Side-chain choices for a minibinder against a probable transaldolase

A protein surface rich in carboxylates and amides poses an awkward problem: water already solvates these groups well, so a binder has to replace the hydrogen bonds it strips away. This site on a probable transaldolase was such a surface, with a few basic and nonpolar side chains mixed in.

Target sequence: MKIFLDTANLEEIKTAADWGVIDGVTTNPTLVAKENVPFEKRIKEICEIVKGPVSAEVTALNWNEMIEEAKKLAEIDKHVVIKIPMTKDGLKATKVLSEENIAVNMTLIFSSAQALLAMKAGARYVSPFVGRLDDISSDGMKLIEEIVQIIENYDFRAEIIVASVRHPMHIVHAALIGADIVTVPFKVLQSMFNHPLTDIGIDRFMKDWKDYQNRTK

Starting minibinder, 71 residues: DLARRRERLRKIARRIGYLRRKVAEARAAGDRERAEYYLSMLLASLARYPLALARYRAAVERYRRTGGRDR

Predicted starting complex, target first:
């Protein structure tokens, strides 16, 4: 499983990259807006740190304007993946960009039908949102299971990016299902380290080692 | 191509193992509907495995013919 970081914050990206556990970055307009820097500048800065896919989302609603935006963003770095929402205009833009070998990540997917259309349009990635489904008492992991099976059944080249991740159990369940990629907020990634038995064990080992060192001075 | 076909074959094998466990868990819980749901997926993956193997073998043969050049 590949792990992407869902942020536009450079310090979070540098920290997670130093841990050696991220394979790429996803952004969105909300995340970029938090950073108070020009969009294209931030995308370029992220690509300089991360040597894997970096998703940058178009803001246009019309497919012609989406394509114009996408081509401009793709010029920033070879690792840029164009993030496009699941709409009729988004599907048309994805078809055109895919035929021109520009990688697209189709986002805001909440059903297997939407994922199937995105893959038929030639999306390189499909990004279903699990946490937002869970928020309305729908089983977000059931969606992941269905998409993974559809990809297998038809040998689609698309990879699934499990998005809207809220806690470590989303990541573990996606991994058990066999999903290709998860994208995670820094806070959630950071929480994956935490276990009270790890802390207790470290404290016990350090105490025992200090006692040993004091006895053998 | 060869690397992609090898990874596809490994993913199908891992899913078969996962789906066998889900069927067993659903049966143990008496959840007939979940058992049938996972069983249908398991049977689909089992049917896909020979095709993935054939595609992998074809990719190996292409690799040999091109003197080790991946397609």

The target presented K142, E145, E146, V148, Q149, E152 and N153 on a helix, D155, F156 and R157 in the following loop, and L176, I177 and D180 nearby. The binder met them with its first two helices. Every residue numbered above 71 here is the target's, and all others are the binder's. All structures and outcomes came from computational prediction, and none was confirmed by experiment. Each variant was made from the best design so far and compared with it.

The first variant, S45Y, replaced a serine on binder helix 2 that hydrogen-bonded to target Q149 and E152. Predicted affinity decreased. The binder could no longer be placed reliably, so its new contacts were unknown, but a phenol ring was probably too large for a space that suited a small hydroxyl.

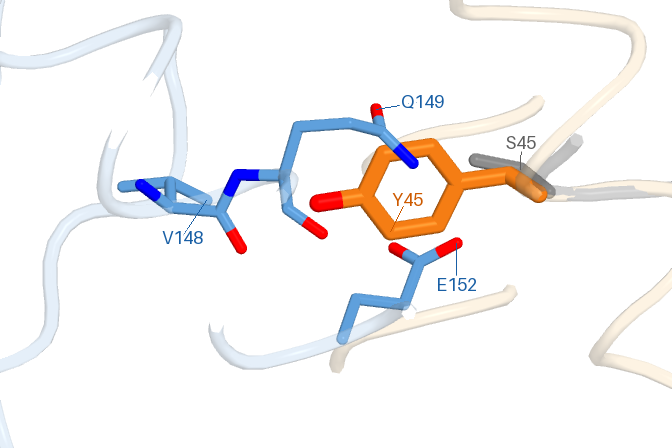
S45Y overlaid on the earlier design's pose, with the old side chain in gray, the new one in orange and target V148, Q149 and E152 in blue. In every panel, a dashed line is a polar contact in that particular model; the text follows the consensus of the predictions, so the two can differ.

On helix 1, R8Y exchanged an arginine that lay against target D155, formed a salt bridge with it and hydrogen-bonded to the F156 backbone. Predicted affinity was essentially unchanged, and R8 stayed. The tyrosine touched E152 and D155 and bonded to the E152 backbone, while binder R48 gained a salt bridge to E152. These gains may have balanced the losses.

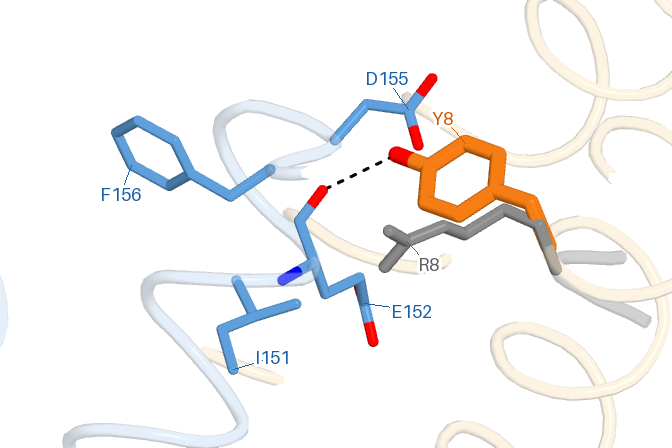
R8Y beside target I151, E152, D155 and F156.

M41Y put an aromatic ring where a helix 2 methionine rested against target E145 and Q149. This variant underperformed in silico. No dependable binding geometry emerged, perhaps because a rigid ring could not follow the surface as the flexible methionine had.

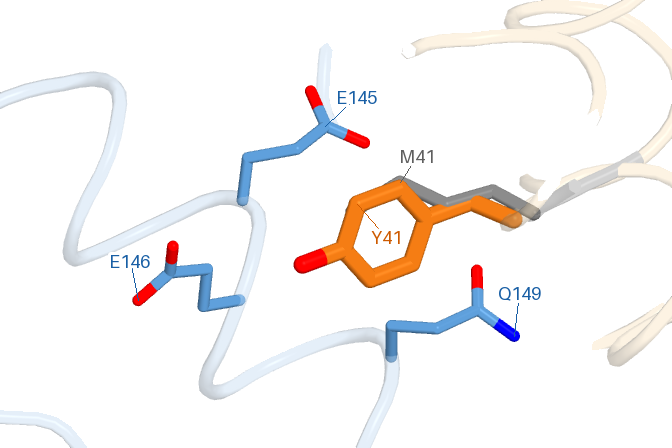
M41Y superimposed on the earlier pose, near target E145, E146 and Q149.

R15I changed a helix 1 arginine that formed salt bridges with target E145 and E152, touched V148, and hydrogen-bonded to Q149 and the I177 backbone. The edit was expected to hurt binding. The complex became uncertain, plausibly because a short hydrocarbon could supply neither the charge nor the hydrogen bonds that linked these parts of the site.

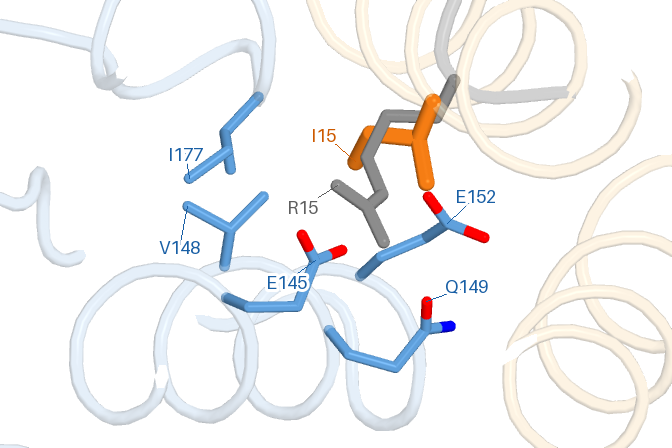
R15I set onto the earlier pose, among target E145, V148, Q149, E152 and I177.

Near the start of helix 1, R4F replaced an arginine that paired with target D155 but also lay against the positively charged R157. Predicted affinity increased greatly, and this became the best design so far. F4 kept the contact with R157, and binder D1 gained a salt bridge to that residue. The likely benefit was that charge repulsion gave way to an aromatic face, a good partner for a guanidinium group.

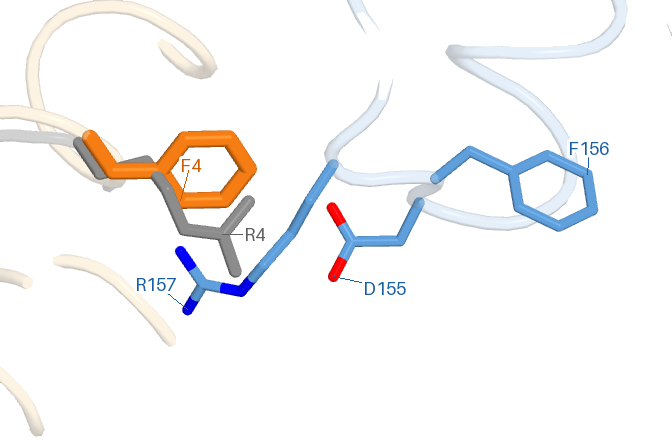
R4F next to target D155, F156 and R157.

With F4 in place, Y18H altered a helix 1 tyrosine that hydrogen-bonded to target E145 and leaned on E145, L176 and I177. The variant outperformed its parent in silico and was carried forward. Histidine retained the E145 bond and both nonpolar contacts while adding a bond to the L176 backbone, and binder Y38 came into contact with E145. The smaller ring, with its two nitrogens, seemed better able to serve both polar partners.

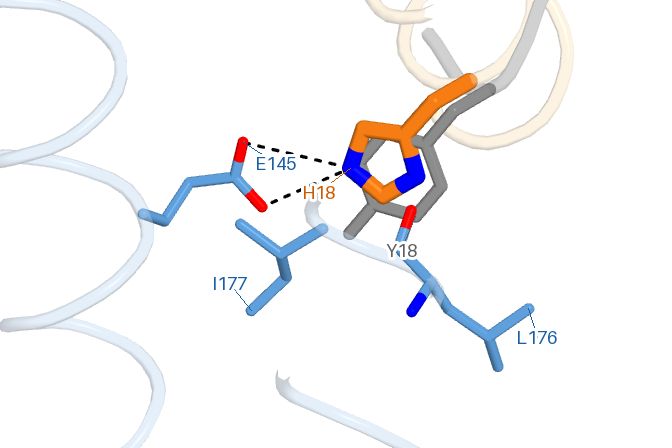
Y18H with target E145, L176 and I177.

R5Y removed another helix 1 arginine that formed a salt bridge with target D155 while sitting near R157. The edit was predicted to destabilize the complex and was dropped. Y5 only grazed R157, so it apparently gave up an ion pair without gaining the ring contact seen at position 4.

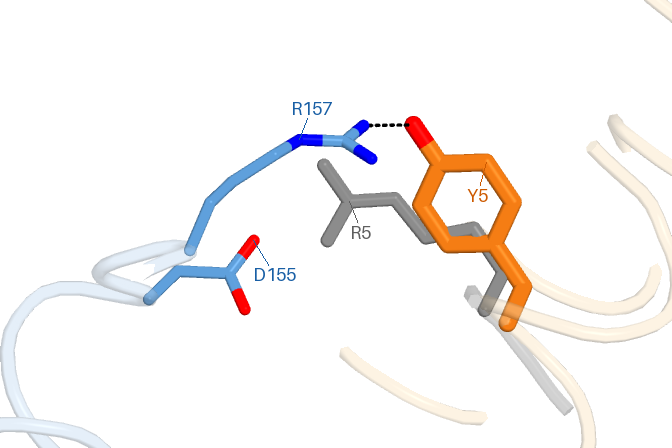
R5Y near target D155 and R157.

On helix 2, Y37W enlarged an aromatic residue that rested on target K142. Predicted affinity increased, and W37 joined F4 and H18 in the best design so far. The indole reached across K142, E145 and E146. Lysine and glutamate carry methylene groups beneath their charged tips, and the broader ring probably covered more of that surface.

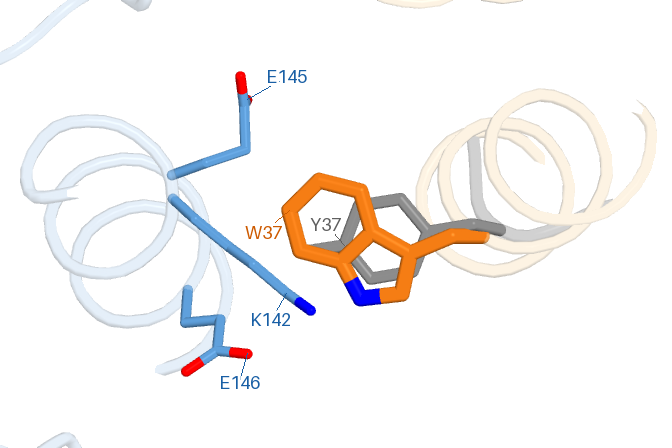
Y37W alongside target K142, E145 and E146.

W37R then swapped that tryptophan, spread over target K142, E145 and E146, for a cation. The variant underperformed in silico, so W37 remained. The arginine sat near the like charge of K142 and paired with neither glutamate. Repulsion and lost surface contact could both have contributed.

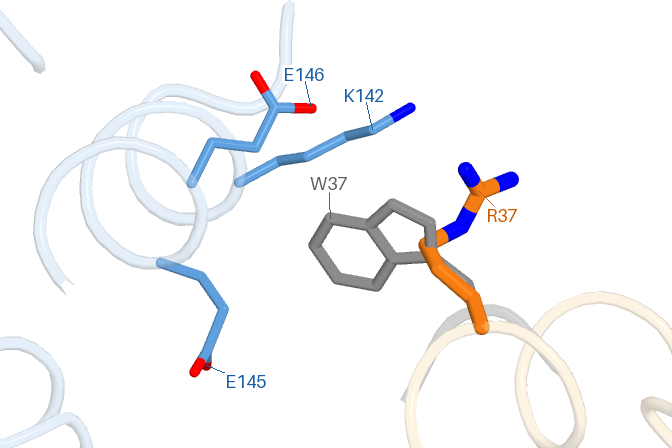
W37R facing target K142, E145 and E146.

F4I substituted a branched aliphatic side chain for the ring lying against target R157. Predicted affinity decreased sharply, and the binder's placement became unreliable. Isoleucine also lacked the original positive charge, which suggested that the benefit of F4 depended on its flat ring or its reach as well as its neutrality.

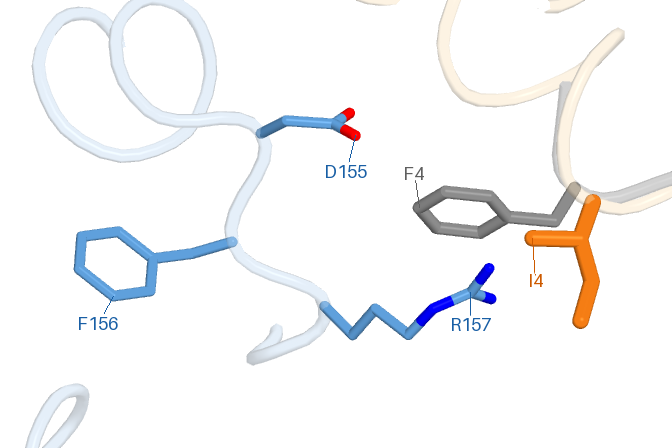
F4I mapped onto the earlier pose, beside target D155, F156 and R157.

M41E introduced a carboxylate in place of the methionine touching target E145 and Q149. This was predicted to destabilize the complex severely. E41 still met Q149 but lay close to E145, making repulsion between the acids a likely cause. Binder W37 also lost contact with K142, and new contacts from binder R48 to E152 and N153 did not make up the difference.

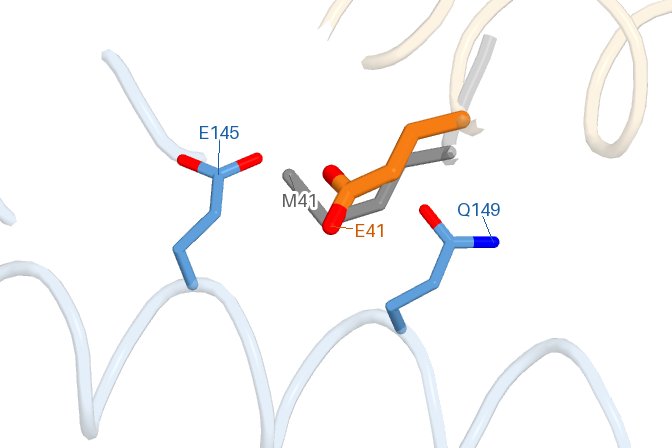
M41E with target E145 and Q149.

R8Y was next made in the design carrying F4, H18 and W37, where R8 still engaged target D155 and the F156 backbone. Here it was expected to hurt binding and was not kept. Y8 again touched E152 and D155 and bonded to the E152 backbone, now adding a hydrogen bond to D155, while binder R48 paired with D155. These contacts did not explain why a previously neutral edit became costly.

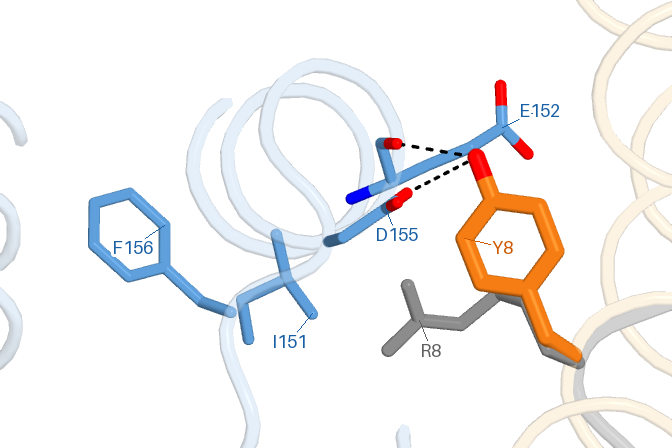
R8Y in the later design, with target I151, E152, D155 and F156.

R15K kept the positive charge of the arginine that bridged target E145 and E152 and also reached V148, Q149 and the I177 backbone. A large decrease in predicted affinity followed, with no trustworthy bound arrangement. Taken with R15I, this implied that charge alone was insufficient and that the site called for arginine's length and its fan of hydrogen-bond donors.

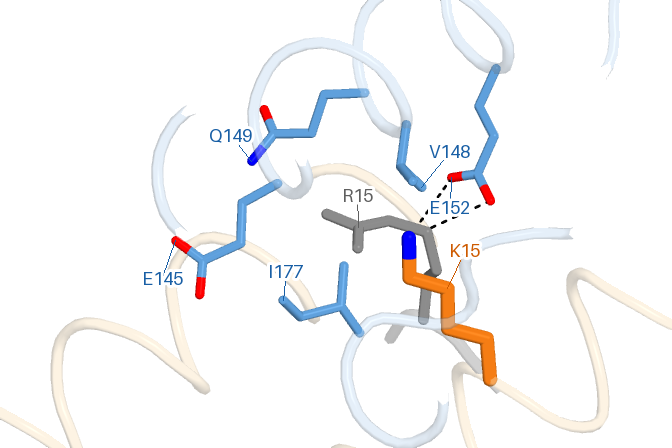
R15K among target E145, V148, Q149, E152 and I177.

In helix 2, R48P replaced an arginine that lay along target N153 and hydrogen-bonded to its backbone. The variant underperformed by a wide margin in silico. P48 touched E152, but binder S45 lost its bonds to Q149 and E152. Binder R15 gained contact with E152, and binder R34 paired with target D139. Proline lacks a backbone NH, so it may have distorted the helix and shifted its seating.

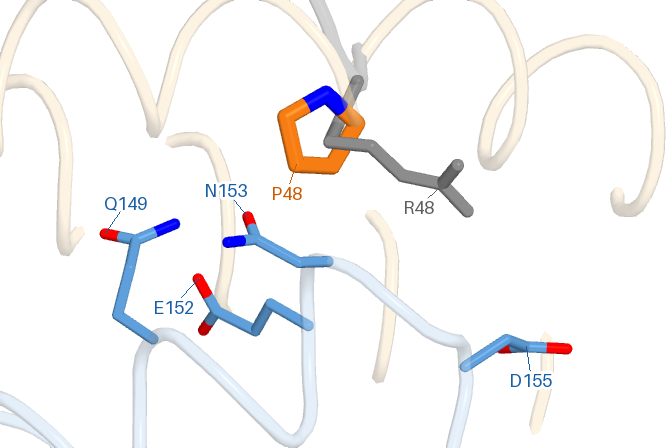
R48P near target Q149, E152, N153 and D155.

H18E placed an acid where histidine bonded to target E145 and the L176 backbone and touched L176 and I177. The edit was expected to hurt binding badly. The prediction gave no reliable placement, but a carboxylate would presumably repel E145 and could not donate the hydrogen bonds available from histidine or tyrosine.

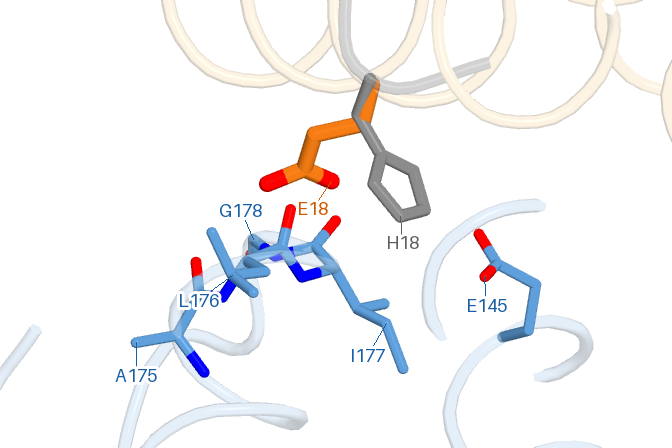
H18E overlaid on the earlier pose, with target E145, A175, L176, I177 and G178.

R48N exchanged the arginine that contacted target N153 and its backbone for a short, neutral amide. It was predicted to stabilize the complex and was carried forward. N48 hydrogen-bonded to both E152 and N153 and nestled against E152. An amide can both donate and accept hydrogen bonds, which probably suited this pair, and it left the helix backbone intact.

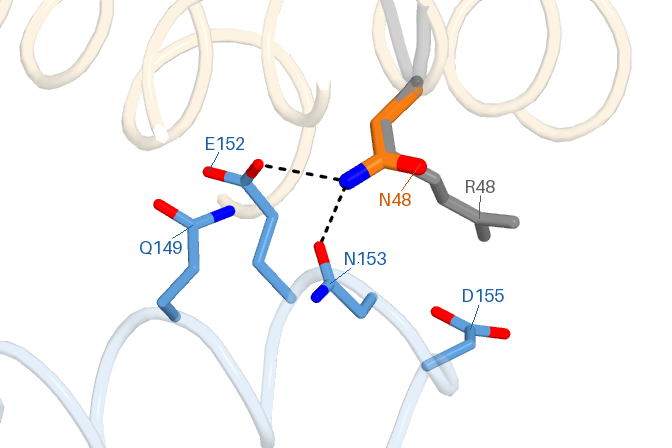
R48N beside target Q149, E152, N153 and D155.

One helical turn away, A44Q lengthened an alanine that only brushed target Q149, E152 and N153. The variant performed about as well as its parent in silico, and A44 stayed. Glutamine lay against Q149 and bonded to N153, but the cost of ordering and desolvating a flexible side chain may have cancelled the gain.

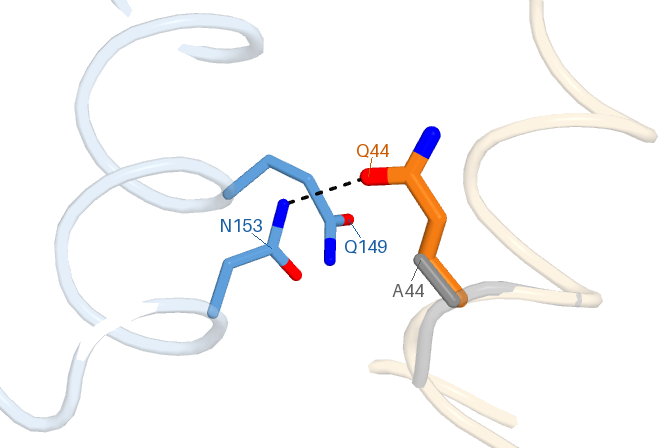
A44Q with target Q149 and N153.

M41L put leucine in place of the methionine, which at this stage touched only target Q149. Predicted affinity held roughly level, so M41 was retained. Leucine contacted both E145 and Q149. Set against the tyrosine and glutamate variants, this pointed to a preference for a medium-sized nonpolar side chain.

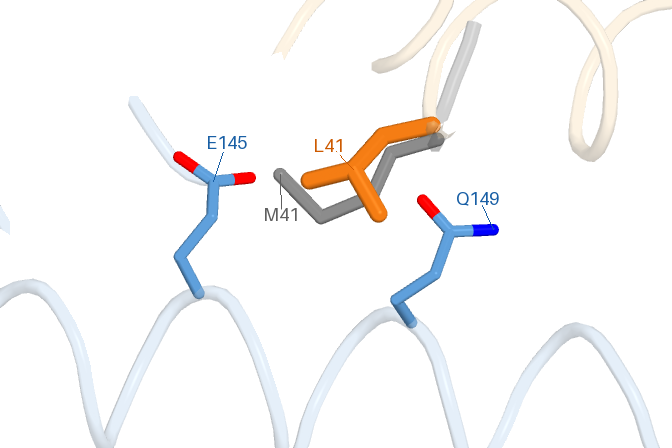
M41L next to target E145 and Q149.

The best design overall carried R4F/Y18H/Y37W/R48N. It far outperformed the starting design in silico, and its interface was predicted with confidence.

Final sequence: DLAFRRERLRKIARRIGHLRRKVAEARAAGDRERAEWYLSMLLASLANYPLALARYRAAVERYRRTGGRDR

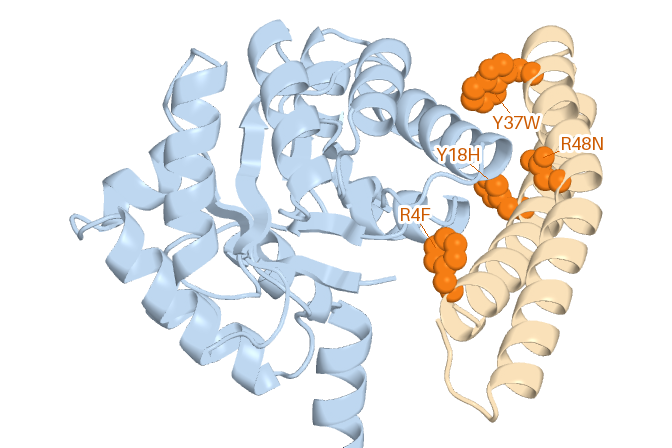
The whole final complex, with the target in pale blue, the binder in pale orange and the side chains changed by R4F/Y18H/Y37W/R48N as orange spheres.

For this target, the predictions favored a polar center flanked by aromatic rings. At the center, binder position 15 needed arginine to join target E145, Q149, E152 and the I177 backbone. Short polar side chains, serine at 45 and asparagine at 48, suited target Q149, E152 and N153, while position 41 accepted methionine or leucine. On the flanks, the preferred residues were phenylalanine at 4 against target R157, tryptophan at 37 across K142, E145 and E146, and histidine at 18 between E145 and the L176 backbone. Binder R5 and R8 were best left paired with target D155. Binder K11 and R55 also formed salt bridges, to D180 and D155 respectively, but were never varied.

The predictions disfavored like charges at close range, namely acids at 18 or 41 near target E145, and arginine at 4 or 37 near target R157 or K142. They also disfavored tyrosine at 5, 41 or 45 (and at 8 in the later design), isoleucine at 4, lysine or isoleucine at 15, and proline at 48. Although the site was acidic overall, predicted binding benefited from positive charge only in suitable places, and a neutral ring was the preferred cover for target K142 and R157.